# Reading a designed interface on the swnK carrier domain, one mutation at a time

The target is the carrier domain of swnK, a PKS-NRPS hybrid synthetase from the fungus *Metarhizium robertsii*. Carrier domains shuttle chemical intermediates between an enzyme's active sites.

SIVLHMVQATIAKALGYTRAEDVDASRPMQELGIDSLTAILTRNHLATLTGMALPPNIALLYPNLKSLSEFLLCRL

The surface at stake is mostly helical. One target helix supplies S36, L37, I40, L41, N44 and H45, with D35 and G33 in the loop just before it. Nearby lie K13 and A14 on one side, and P56, N57 and L60 on the other. So a greasy strip of leucine and isoleucine is flanked by an acid (D35) and a base (K13). A partner needs nonpolar side chains for the strip and matching charges at its edges.

The binder is an 87-residue minibinder built from three helices.

SRAERRRAAMALEFEVAAEVLSEVAAELPPDEDLDDVVRALADRMLRRLWARGADRDTLRGFERRIYERDFPPIRAYLEEQRAARAQ

Folding the sequences together gives this model.
């Protein structure tokens, strides 16, 4: 989906992945390498892209990117 | 307990990181080398964590993650913020 791809691209940029599709949407967030700083950077980018107010730890409130993207989709 | 201490350390890291990142983004000088800005940001985060009671292992791990992994994405984020303010 467009929202899932947006989330994957944001995470790929934050973690230094070459391609957004290399970020496994079903893999647990912490196994992707997300920590407090990259989670905040991800939140900041997603808030800018969506216009939503997001908590600073949003990238860690969901088990994986698929779940996060589903949340964002329901609110857009 | 150990689990409670770890949760408290993570919460403190989020608080400090969010605060300092926002402050630095708001203070960005238009011409300063962003590498120097990220180094100053890291120092401010570490000092604030220390002042708020972060233990040595927390500080060491946080510093390591910044310089080994998070430096490029922090720099890129600040670059975007500076460009947005110039408009």

Every claim about structure or binding below comes from a prediction model, and none has been tested at the bench. For this starting design, the first baseline, the model gives no dependable placement on the target, so its contacts cannot be read.

## M45F/E80Q

M45 sits on binder helix 2 and E80 on helix 3. M45F swaps a flexible nonpolar chain for an aromatic ring; E80Q removes a negative charge but keeps the size. What either old residue touches is unclear. Would the M45F/E80Q variant hurt the binder's grip on the target?

No, predicted binding should hold steady, and the baseline stays. The new contacts are as unclear as the old. Both swaps are conservative in size or greasiness, which may be why little changes.

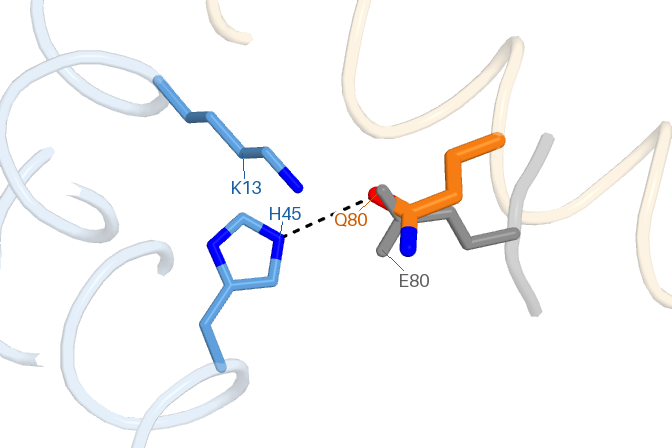
Close-up of E80Q with target residues K13 and H45; the old side chain is gray, the new one orange and the target's residues blue. In every panel, a dashed line is a polar contact in that particular model; the text goes by what most predictions agree on, which may be fewer bonds.

## M45L

The same helix 2 position now receives leucine, still nonpolar but branched and a little more compact. M45's own contacts remain unresolved. I'd welcome your opinion on whether M45L pushes the predicted affinity of the binder up or down.

Neither direction, it seems, so the baseline is kept. There are no reliable contacts to compare, but one nonpolar side chain has replaced another, and that probably preserves the character of the site.

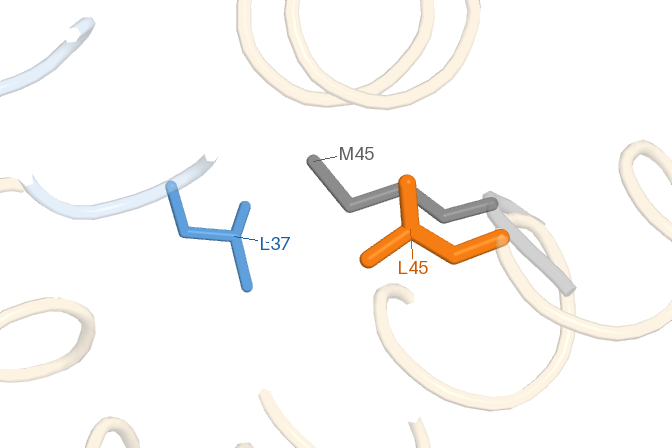
Close-up of M45L with target residue L37.

## F14H/I66E

F14 is on helix 1 and I66 on helix 3. Histidine is a smaller, more polar ring than phenylalanine, and glutamate puts a charge where isoleucine was purely nonpolar. The model doesn't show dependably what F14 and I66 touch. Describe the change in predicted affinity resulting from F14H/I66E.

Predicted affinity falls, and the mutations are dropped. The likely reason is that both make the binder more polar, though the trial cannot say which one matters more.

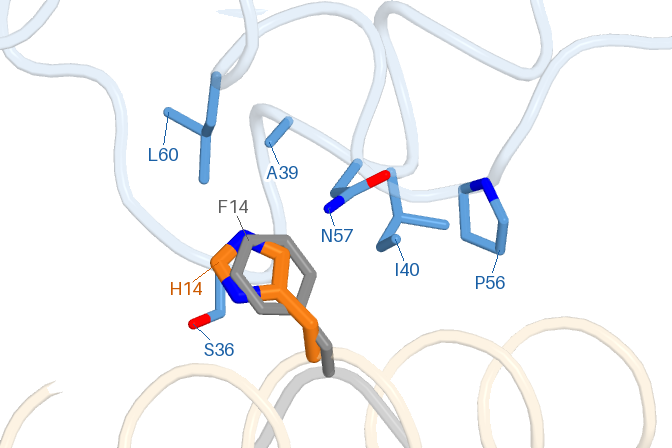
Close-up of F14H with target residues S36, A39, I40, P56, N57 and L60.

## P73V/I74D

These neighbours lie on helix 3. P73V exchanges a rigid residue for a branched nonpolar one, while I74D turns a greasy side chain into an acid. Neither has a contact that can be trusted yet. Claim: the P73V/I74D variant and the baseline bind the target about equally. True or false?

False; the variant is predicted to bind worse, and the baseline stands. The buried charge that I74D might create is a plausible culprit, but P73V came along with it and cannot be cleared.

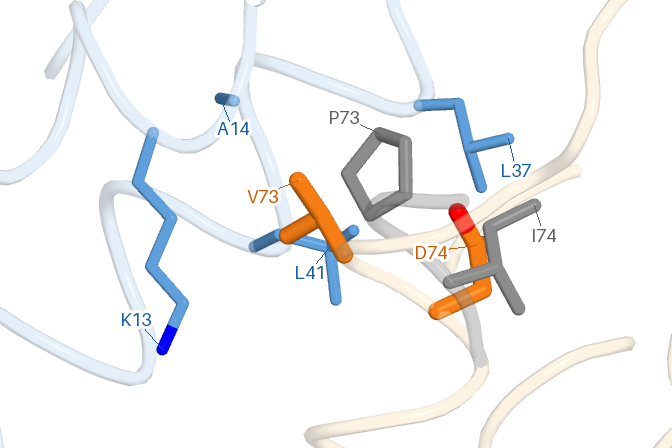
Close-up of P73V and I74D with target residues K13, A14, L37 and L41.

## R65H/Y77H

Two more helix 3 positions change to histidine. R65 loses its long, firmly positive side chain, and Y77 trades one aromatic ring for a smaller one. Their partners on the target are still uncertain. How does R65H/Y77H change affinity for the target?

It probably leaves it unchanged, by the model's estimate, so the baseline carries on. With no trustworthy contacts before or after, the result has no clear structural explanation.

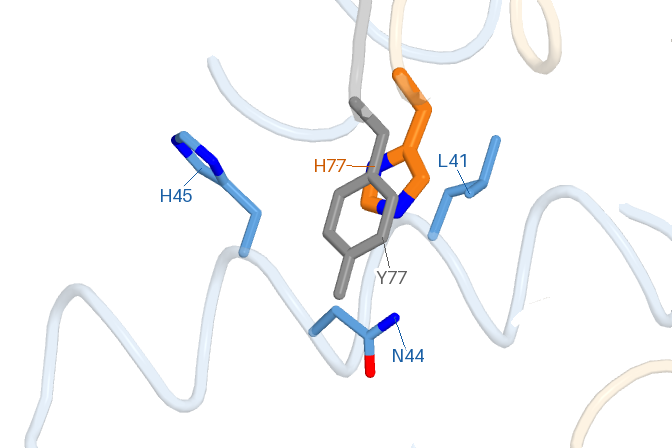
Close-up of Y77H with target residues L41, N44 and H45.

## E13L/R65H

R65H returns, this time with E13L on helix 1, where a negatively charged side chain becomes a nonpolar one. E13's contacts are not yet resolved either. Would the E13L/R65H variant hurt the binder's grip on the target?

Yes, it is predicted to weaken binding, and the baseline is unchanged. R65H was tolerated beside Y77H, so suspicion leans towards E13L, perhaps through its lost polarity. The pair alone cannot prove it.

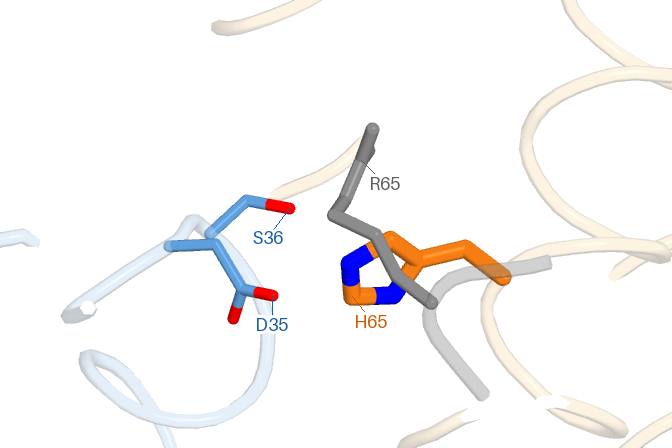
Close-up of R65H with target residues D35 and S36.

## E13H

Here E13 changes alone, to histidine, which is still polar but lacks glutamate's dependable negative charge. The old contact remains unknown. I'd welcome your opinion on whether E13H pushes the predicted affinity of the binder up or down.

Down, so E13 stays in the baseline. Since histidine can still form hydrogen bonds, polarity alone seems not to be enough; the acid itself may matter here.

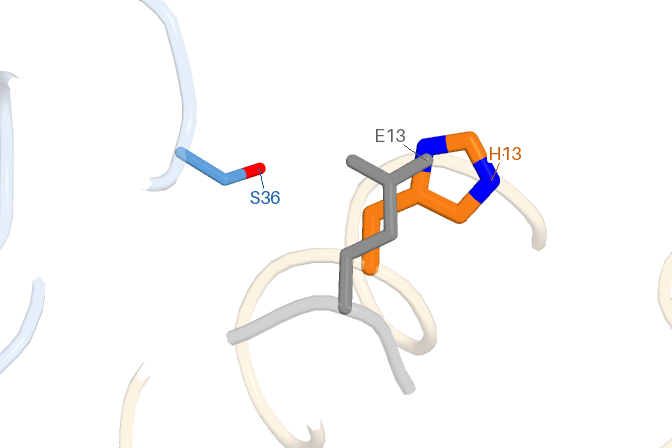
Close-up of E13H with target residue S36.

## F14W/D70N

F14W enlarges an aromatic side chain on helix 1. D70N, on helix 3, neutralises an acid at nearly constant size. Neither residue has a readable contact in the baseline. Describe the change in predicted affinity resulting from F14W/D70N.

Predicted affinity holds steady, and the baseline is retained. Tryptophan keeps the nonpolar, aromatic character of phenylalanine, which may explain the tolerance at position 14, although opposing effects from the two mutations could also cancel.

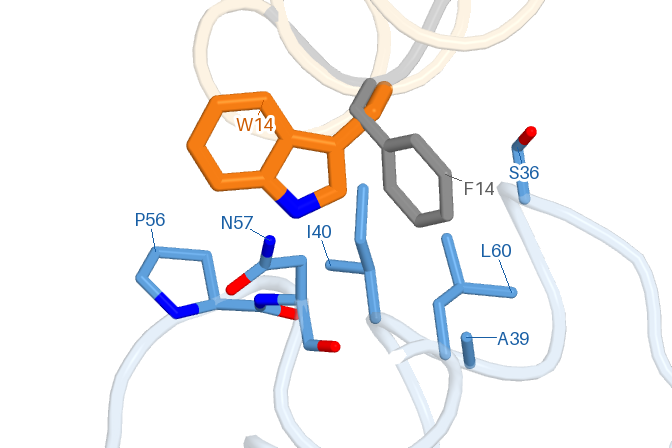
Close-up of F14W with target residues S36, A39, I40, P56, N57 and L60.

## E13L

Leucine goes back into position 13, now without any companion, so its effect can be judged by itself. Claim: the E13L variant and the baseline bind the target about equally. True or false?

False; the variant is predicted to bind worse, and the baseline remains. No contacts can be compared, but leucine can offer neither charge nor a side-chain hydrogen bond, a sensible reason for the drop. E13L is harmful without R65H.

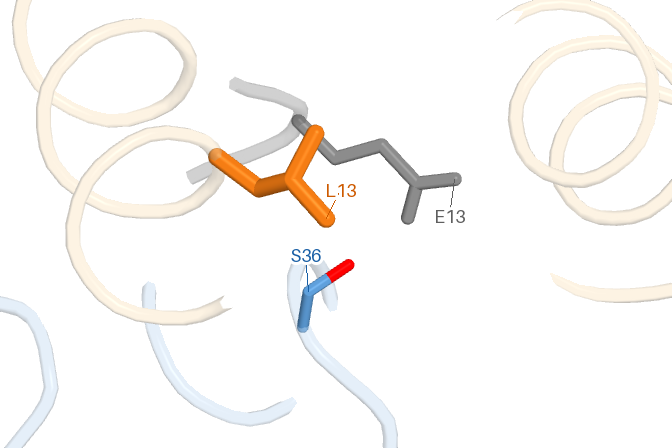
Close-up of E13L with target residue S36.

## Y77T

Y77, on helix 3, has a large aromatic ring with a hydroxyl at its tip. Threonine keeps a hydroxyl but is far smaller. What Y77 reaches is still unsettled. How does Y77T change affinity for the target?

It probably lowers it, according to the model, and Y77 is kept. The lost bulk and ring are the likely cause, which fits with histidine, another ring, having been tolerated here alongside R65H.

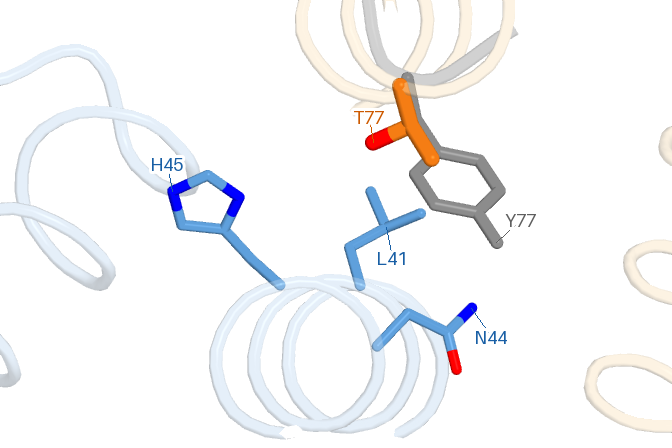
Close-up of Y77T with target residues L41, N44 and H45.

## A11E

A11 is a tiny nonpolar residue on helix 1, with no dependable contact. Glutamate is longer and negatively charged. Would the A11E variant hurt the binder's grip on the target?

No, it is predicted to improve it, and by a large margin. A11E joins the baseline, and the model now settles on a confident pose. In it, E11 lies against the target's L60. That single contact, an acid beside a leucine, doesn't explain so large a gain.

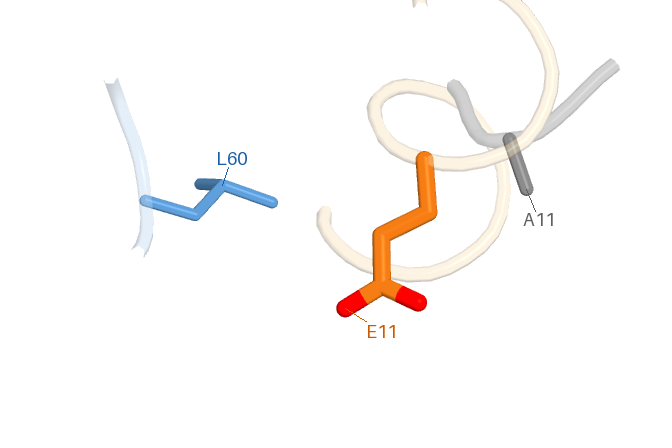
Close-up of A11E with target residue L60.

## F14I/I66L

With a readable pose, F14 is seen nestling against the target's S36, A39, I40, P56, N57 and L60, while I66 has no lasting contact. F14I shortens the first side chain and removes its ring; I66L merely moves a branch. I'd welcome your opinion on whether F14I/I66L pushes the predicted affinity of the binder up or down.

Up, and both mutations are carried forward. I14 keeps every old contact except A39, and L66 now reaches L37. Yet R7 and E11 lose L60, and A17 loses I40, so the contacts give a mixed account. The new leucine-to-leucine contact may help, but credit cannot be divided.

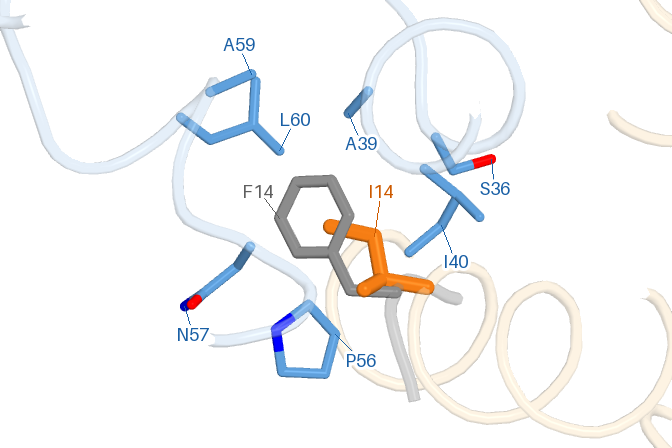
Close-up of F14I with target residues S36, A39, I40, P56, N57, A59 and L60.

## R69Q/D70E

On helix 3, R69 forms a salt bridge with the target's D35 and a hydrogen bond to the backbone of G33. Its neighbour D70 touches L37 but sits uncomfortably near D35, acid facing acid. R69Q removes a positive charge; D70E lengthens the acid. Describe the change in predicted affinity resulting from R69Q/D70E.

Predicted affinity falls, and the baseline holds. Q69 makes no lasting contact, while E70 gains a hydrogen bond to T38 but stays close to D35. Losing the arginine's charge pairing is the likelier cause, though the two were not separated.

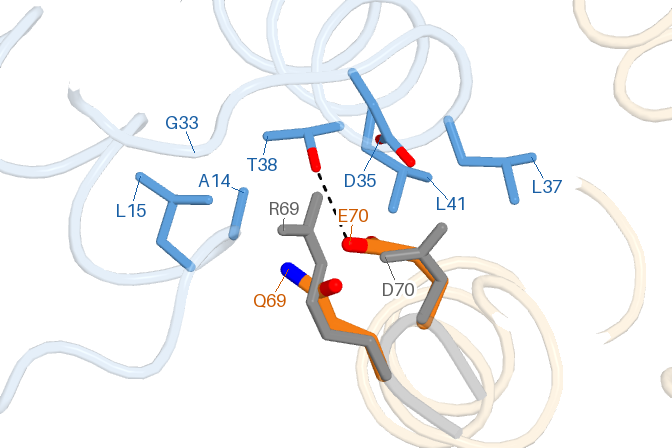
Close-up of D70E and R69Q with target residues A14, L15, G33, D35, L37, T38 and L41.

## E13M/E80I

Binder E13 hydrogen-bonds to the target's S36. Binder E80 forms a salt bridge with the target's K13 and a hydrogen bond to H45. Both acids now become nonpolar. Claim: the E13M/E80I variant and the baseline bind the target about equally. True or false?

False; the variant is predicted to bind worse, and neither mutation is kept. M13 only grazes S36, and I80 only grazes H45. Nonpolar side chains cannot replace the lost polar interactions, a probable reason for the decline.

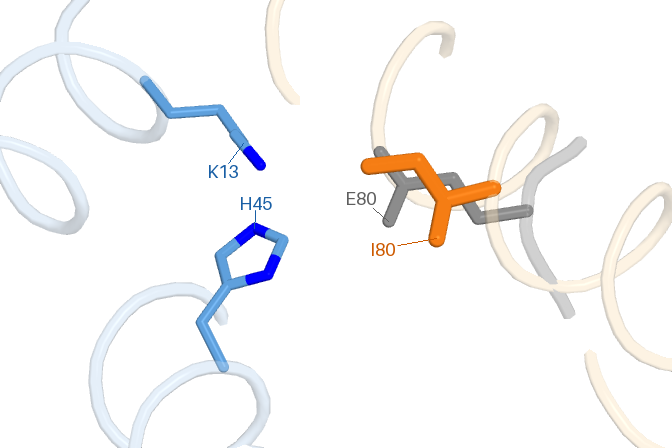
Close-up of E80I with target residues K13 and H45.

## D70N

D70 still touches L37 while facing the like-charged D35. Asparagine removes the charge at almost the same size, this time with no second mutation. How does D70N change affinity for the target?

It probably leaves it unchanged, in the model's view, so D70 stays. N70 keeps L37 and gains a hydrogen bond to D35. The improved contacts bring no predicted benefit, and the structure doesn't show why.

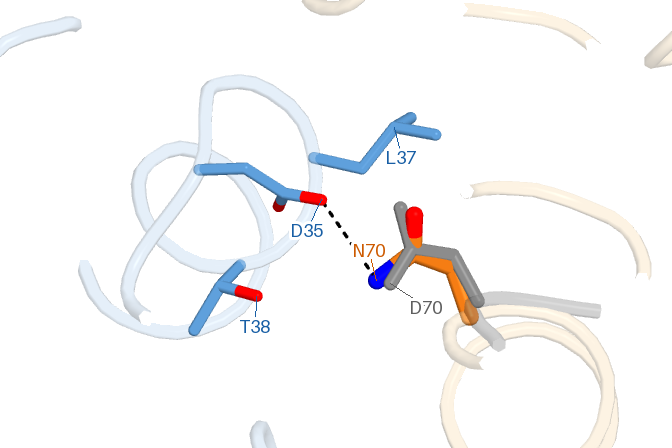
Close-up of D70N with target residues D35, L37 and T38.

## I14M

I14 rests against S36, I40, P56, N57 and L60. Methionine is also nonpolar, but longer and more flexible. Would the I14M variant hurt the binder's grip on the target?

No, it is predicted to improve it, and I14M enters the baseline. M14 gives up P56 but keeps the other four contacts. R7 and E11 regain L60, and A17 regains I40. A flexible nonpolar chain may simply suit this site better.

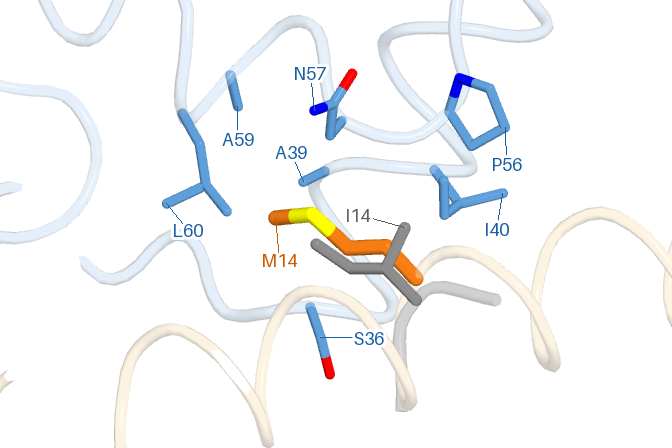
Close-up of I14M with target residues S36, A39, I40, P56, N57, A59 and L60.

## The design that results

The overall best design carries A11E, F14M and I66L relative to the start, and is predicted to bind far better.

SRAERRRAAMELEMEVAAEVLSEVAAELPPDEDLDDVVRALADRMLRRLWARGADRDTLRGFERRLYERDFPPIRAYLEEQRAARAQ

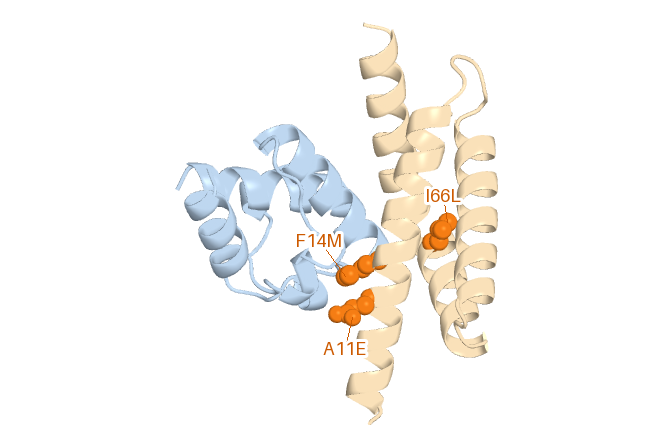
The whole final complex, with the target in pale blue, the binder in pale orange and the side chains that differ from the start as orange spheres.

## What this target wants from a binder

The predictions favor a nonpolar core with charges placed at its rim. On helix 1, position 14 wants a nonpolar side chain: methionine beats isoleucine in a direct comparison, while histidine appeared only in a losing pair. M10, A17, A18 and L21 extend this contact along I40, L41, P56 and L60. On helices 2 and 3, M45, F62, L66 and I74 gather around the target's L37. Position 45 tolerates other nonpolar residues, and placing acids at 66 or 74 looks unwise, though each was tried only with a partner.

At the rim, keep glutamate at 13, where it meets S36; leucine and histidine each lower predicted affinity on their own. Positive charge at 65 and 69 suits the target's D35, but the evidence is softer, since R69Q was tested only in a pair and R65H was once tolerated. E80 complements the target's K13; glutamine passed there in one pair, while isoleucine failed in another. At 77, keep a ring that can reach L41 and N44, and avoid shrinking it to threonine.

Two cautions remain. Glutamate at 11 brings the largest predicted gain with the least obvious explanation, and easing the charge clash at 70 brings none. Contacts are a guide to what to try, not a guarantee of what the model will favor.